Student: The target is the M949_RS01915 family surface polysaccharide biosynthesis protein from Enterobacteriaceae.

Target sequence: MDQLKSVTVVKCKLIIAFTFILSQSIFASSEAFQKVWNDSSVKHILIIDKKLNVKKGDVSLLVKQITGNSNDWTLKDFVRNCDEDIKLDIITDSIEVDKILSDGVGTVLFANKIGCVGGIDPVTVKYFAFKNGVKYSLRGEEHIIVGSDSFGGEKAPGPDFNLKNDKTLLKYMMGKWDSIATTKVN

Starting minibinder: MDKPGKWTPESVRRLFEIVYGRPMTEAELERAMERYRKLGDEQGPVDKPTEEQLAYLERMRAAGASQEELEKALEEMDPDTQAAIVAEFRAMQ

Tutor: Every structure and outcome here is a computed prediction, with no experiment to confirm it.

Student: Could the binder edit P79→N weaken the predicted interaction?

Tutor: Yes, it likely weakens it, so the starting design remains the incumbent. Asparagine makes this loop more polar and probably more flexible, but neither design is placed reliably on the target, so contacts cannot explain the drop.

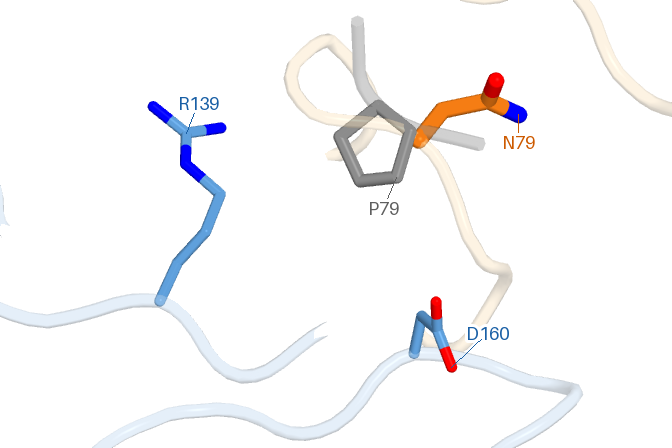
P79→N with target R139 and D160, showing the old side chain in gray, the new one in orange and target residues in blue. Throughout, dashed lines are the polar contacts of just the one model drawn; some don't hold up in repeat predictions, and the text doesn't count them.

Student: Is predicted binding preserved in the P4→L + Y56→F mutant?

Tutor: No, it's reduced, and neither edit is kept. Leucine replaces a rigid proline in the binder's opening loop, and phenylalanine removes a hydroxyl from helix 3. There is still no dependable binding arrangement to interpret.

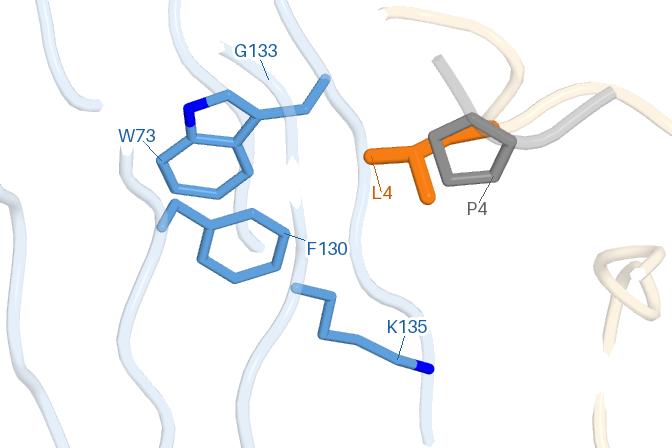
P4→L with target W73, F130, G133 and K135, the old binder overlaid on the new pose.

Student: True or false: Q43→Y strengthens predicted binding.

Tutor: True, it improves greatly, and this mutant becomes the incumbent. The previously unsettled binder now has a defined position. Its Y43, in helix 2, lies against target F78 and forms a backbone-to-backbone hydrogen bond with target K76. That bond doesn't require tyrosine, so I infer that the aromatic ring supplies packing that holds the backbone against this target strand.

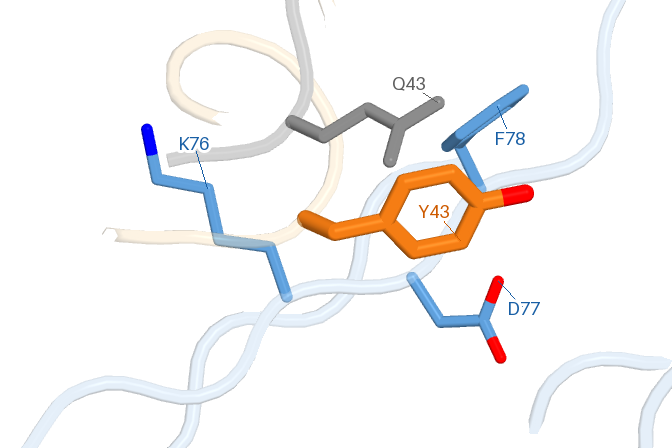
Q43→Y with target K76, D77 and F78.

Student: Would the M77→D mutant be expected to bind more weakly than the incumbent, or more strongly?

Tutor: Much more weakly, most likely, so methionine stays. Binder M77, in helix 4, rests on target F161. Aspartate still touches F161, hydrogen-bonds to its backbone and reaches target D160, while binder P4 gains contact with target V134. However, binder Q53 loses its hydrogen bond to target N162, and binder E76 loses its backbone bond with target F161 and its salt bridge with target K164. A carboxylate probably fits poorly beside an aromatic ring and another acid, disturbing its neighbours.

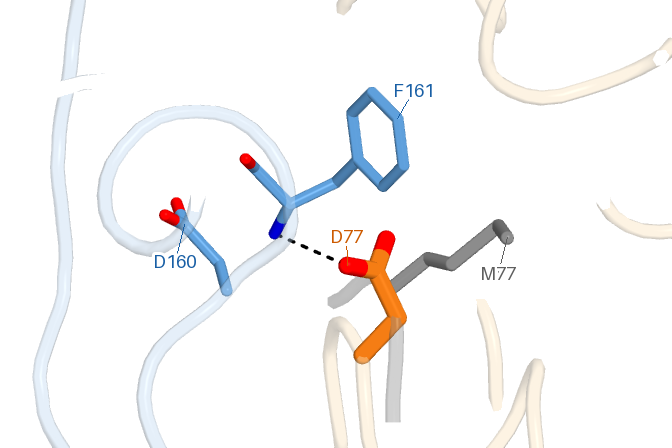
M77→D with target D160 and F161, the old binder overlaid on the new pose.

Student: If E76→L + M77→E were made, would predicted binding suffer?

Tutor: Yes, severely, and both edits are dropped. The binder no longer docks convincingly. Leucine cannot replace the salt bridge to target K164, and glutamate again puts an acid where methionine meets target F161. Either could be responsible.

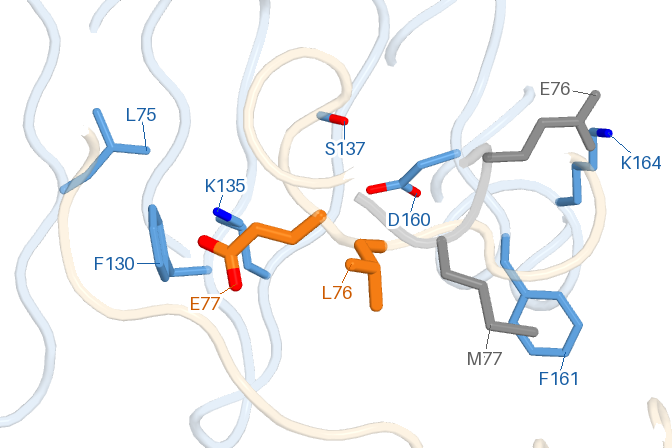
E76→L + M77→E overlaid on the incumbent's pose, with target residues including D160, F161 and K164.

Student: Real talk, is D2→F + Y43→E bad news for predicted binding?

Tutor: Yes, it suffers badly, and the incumbent stands. Binder D2, in a loop, only grazes target V134, whereas binder Y43 sits against target F78. The mutant has no trustworthy placement. I suspect the loss of the tyrosine ring, though the pair doesn't isolate it.

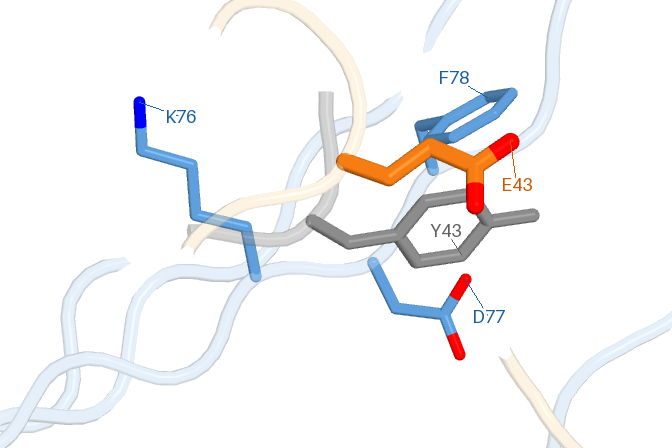
Y43→E overlaid on the incumbent's pose, with target K76, D77 and F78.

Student: Could E76→D + P79→W weaken the modelled interaction?

Tutor: Yes, it likely weakens it sharply, so neither is kept. Aspartate retains the charge but may be too short to reach target K164. Tryptophan puts a bulky ring where the binder's compact P79 fits against target R139. With the mutant's position uncertain, both explanations are guesses.

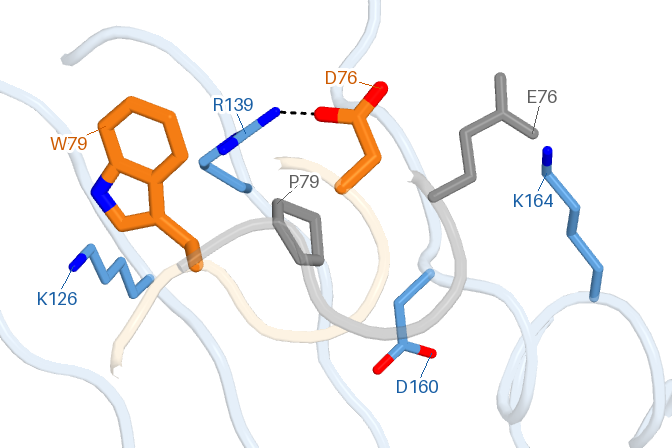
E76→D + P79→W with target K126, R139, D160 and K164.

Student: Is predicted binding preserved with Y56→L + D80→Y?

Tutor: No, it's greatly reduced, and the incumbent stays. Binder Y56 leans on target F161, while binder D80, in a loop, forms salt bridges with target K126 and R139. The mutant gives up both that ring and that charge and finds no clear seat on the target. Their separate costs are unknown.

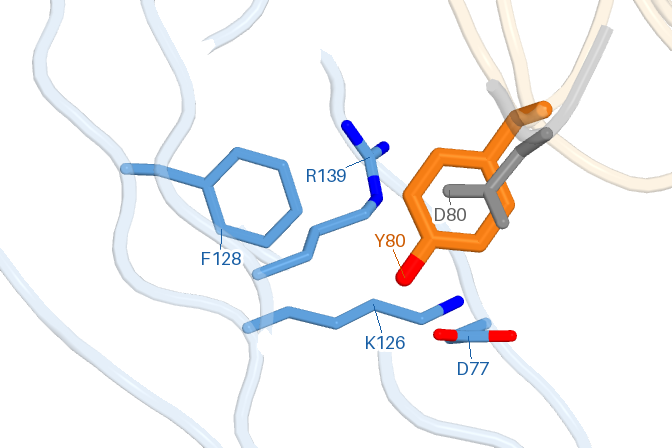
D80→Y overlaid on the incumbent's pose, with target D77, K126, F128 and R139.

Student: True or false: D80→M strengthens predicted binding.

Tutor: False; it gets far weaker, so aspartate stays. Binder D80 lies near the like-charged target D77, and a neutral methionine would remove that repulsion. But it cannot form salt bridges with target K126 and R139, and the docking becomes unreliable. Those attractions apparently outweigh the repulsion.

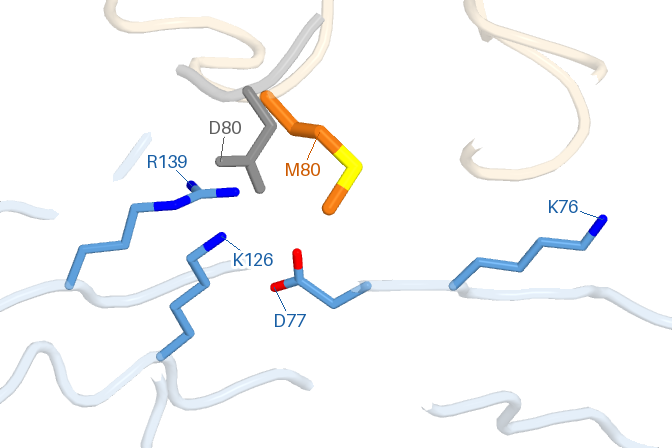
D80→M overlaid on the incumbent's pose, with target K76, D77, K126 and R139.

Student: Would E42→K + D80→E make modelled binding weaker or stronger?

Tutor: Far weaker, most likely, and both are discarded. Binder E42, in helix 2, touches target F78 and pairs with target R80, so lysine would set two positive charges together. Glutamate at binder position 80 keeps the acid but lengthens it. No dependable arrangement emerges, and the accompanying charge reversal leaves open whether the longer acid alone is tolerated.

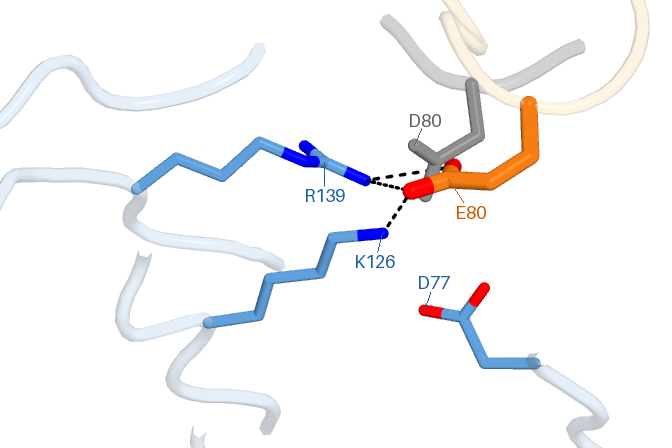
D80→E with target D77, K126 and R139.

Student: If Y43→D were made, would computed binding suffer?

Tutor: Yes, heavily, so tyrosine stays. This edit alone undoes the binder's defined placement. Aspartate has the backbone atoms to bond with target K76, but offers little surface to target F78 and brings a negative charge near target D77. That supports the idea that side-chain packing holds the backbone bond in place.

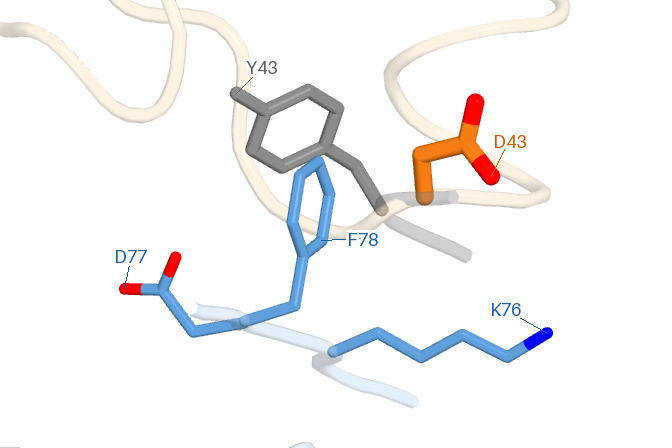
Y43→D with target K76, D77 and F78.

Student: Frankly, is E42→A + Y43→R bad news for predicted binding?

Tutor: Yes, it falls steeply, and the incumbent holds. Both new residues still touch target F78, and binder R43 keeps the backbone bond with target K76 while adding a salt bridge to target D77. But it also approaches the positive target K126, and alanine forfeits the bridge to target R80. The new ion pair seems not to repay some combination of that repulsion, the lost bridge and the missing ring.

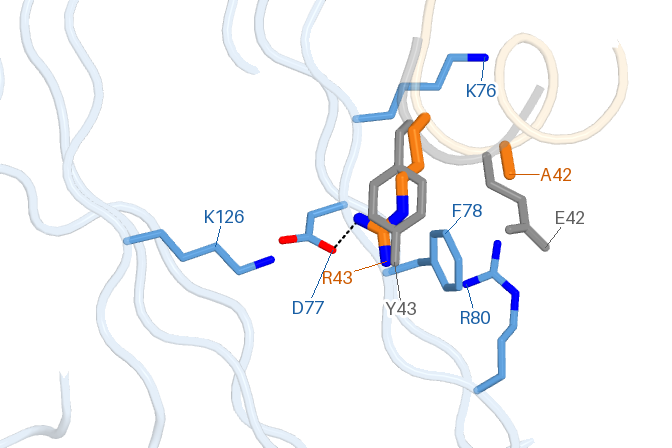
E42→A + Y43→R with target K76, D77, F78, R80 and K126.

Student: Could D80→Y on its own weaken the predicted interaction?

Tutor: Yes, it likely weakens it drastically, and it is rejected. Even with binder Y56 intact, the complex becomes ill-defined. Like methionine, tyrosine has no negative charge for target K126 and R139, so two separate single edits suggest that this position needs an acid.

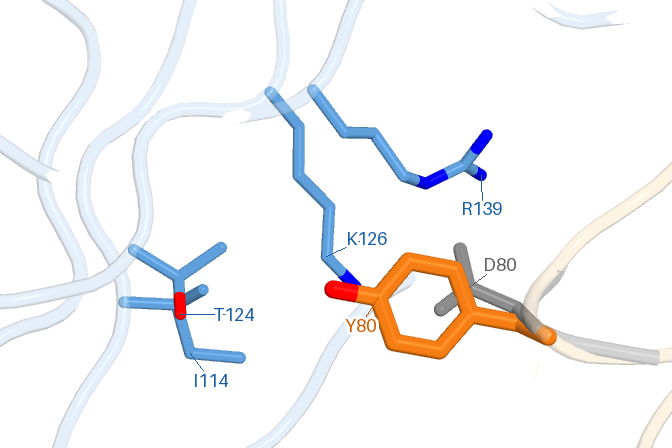
D80→Y overlaid on the incumbent's pose, with target I114, T124, K126 and R139.

Student: Is modelled binding preserved in the Y43→G + A63→S mutant?

Tutor: No, it's much reduced, and neither edit survives. Binder A63, in helix 3, has no consistent target contact. Glycine removes the side chain lying against target F78 and may loosen helix 2. That is the likelier reason the binder loses its footing, although serine could contribute.

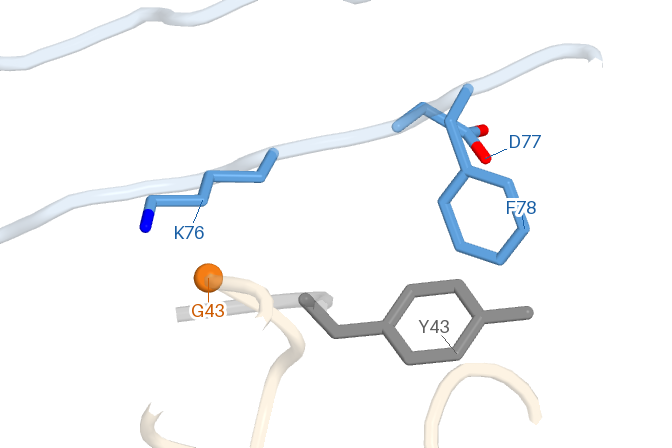
Y43→G overlaid on the incumbent's pose, with target K76, D77 and F78.

Student: True or false: E76→D + D78→N strengthens predicted binding.

Tutor: False; it gets much weaker, and the incumbent remains. Binder D78, in a loop, forms salt bridges with target K135 and R139. Asparagine has a similar shape but no charge, while the other edit shortens the acid facing target K164. Both look conservative, yet together they leave the binder's position unresolved, and neither can be blamed alone.

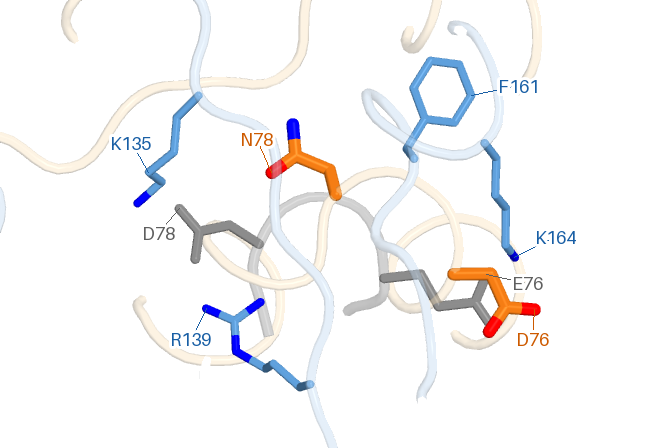
E76→D + D78→N overlaid on the incumbent's pose, with target K135, R139, F161 and K164.

Student: Would P45→Q + L74→R make predicted binding weaker or stronger?

Tutor: Stronger, most likely, and both edits join Y43 in the new incumbent. Binder P45, in a loop, only brushes target T74. Glutamine hydrogen-bonds to that residue's backbone and lies against target W73. Elsewhere, binder K3, P4 and P79 gain contacts with target N132, V134 and D160, respectively. Binder position 74, in helix 4, makes no steady contact before or after. The longer hold on the target strand plausibly explains the gain, but arginine could help indirectly.

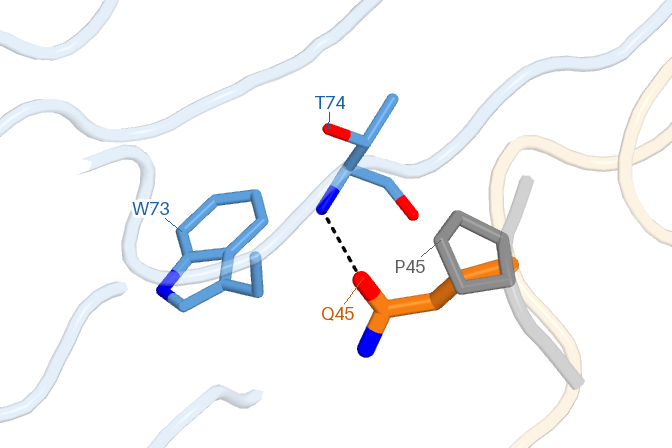
P45→Q with target W73 and T74.

Student: If E52→L + Q53→R were made, would predicted binding suffer?

Tutor: Yes, greatly, so neither is carried forward. In helix 3, binder E52 just skims target F161 and N165, while binder Q53 rests against F161 and hydrogen-bonds to target N162. A longer, charged arginine may not reproduce that fit, and leucine removes a neighbouring acid. The mutant docks too uncertainly to tell which matters.

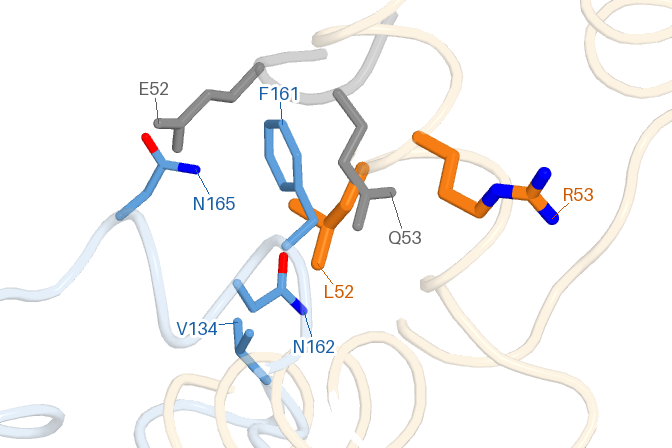
E52→L + Q53→R overlaid on the incumbent's pose, with target V134, F161, N162 and N165.

Student: Real talk, is Y56→H + M77→F bad news for predicted binding?

Tutor: No, good news: it rises, and this mutant becomes the incumbent. Both binder positions touch target F161 before and after, so the contact partners don't explain the gain. Phenylalanine may give better ring-to-ring packing, and the smaller histidine may make room for it, but neither edit is tested alone.

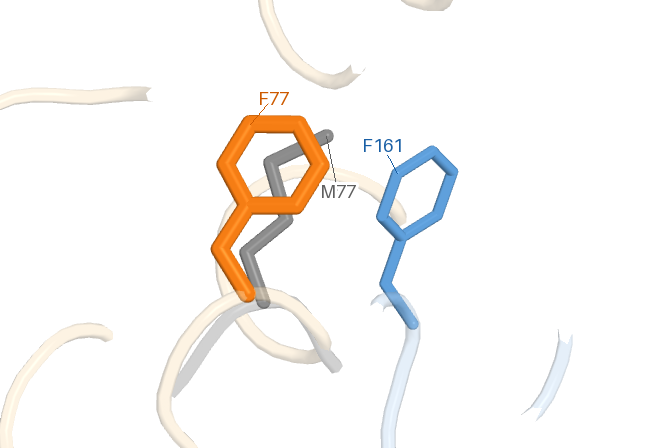
M77→F with target F161.

Student: Which design comes out best overall?

Tutor: The one carrying Q43→Y + P45→Q + Y56→H + L74→R + M77→F. It is predicted to bind far better than the start, with a confidently modelled interface.

Final sequence: MDKPGKWTPESVRRLFEIVYGRPMTEAELERAMERYRKLGDEYGQVDKPTEEQLAHLERMRAAGASQEELEKAREEFDPDTQAAIVAEFRAMQ

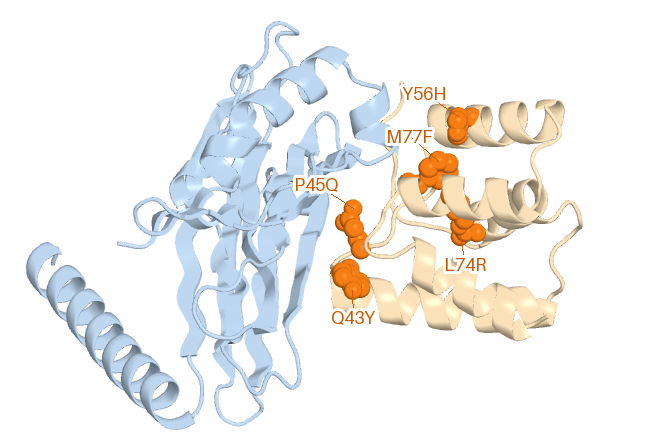
The final complex, with the target pale blue, the binder pale orange and side chains that differ from the start as orange spheres.

Student: What does this target want from a binder?

Tutor: The predictions favor holding three patches. Along the target strand from W73 to F78, they favor tyrosine at binder position 43, packed against target F78 with its backbone bonded to target K76. That is the clearest gain from a single edit. Beside it, binder E42 pairs with target R80, and binder Q45 reaches target W73 and T74.

At target K126, K135 and R139, they favor an acidic loop, with binder D78 and D80 flanking a compact P79. The evidence is firmest for D80, despite the nearby target acid.

Around target F161, they favor uncharged packing from binder F77 and H56, bordered by binder Q53 bonding to target N162 and binder E76 pairing with target K164. Support for those particular residues comes mostly from paired edits.

The predictions argue against acids at binder positions 43 and 77 and against bulky neutral replacements for binder D80. They also caution against buying a new hydrogen bond or salt bridge at the expense of the contacts around it.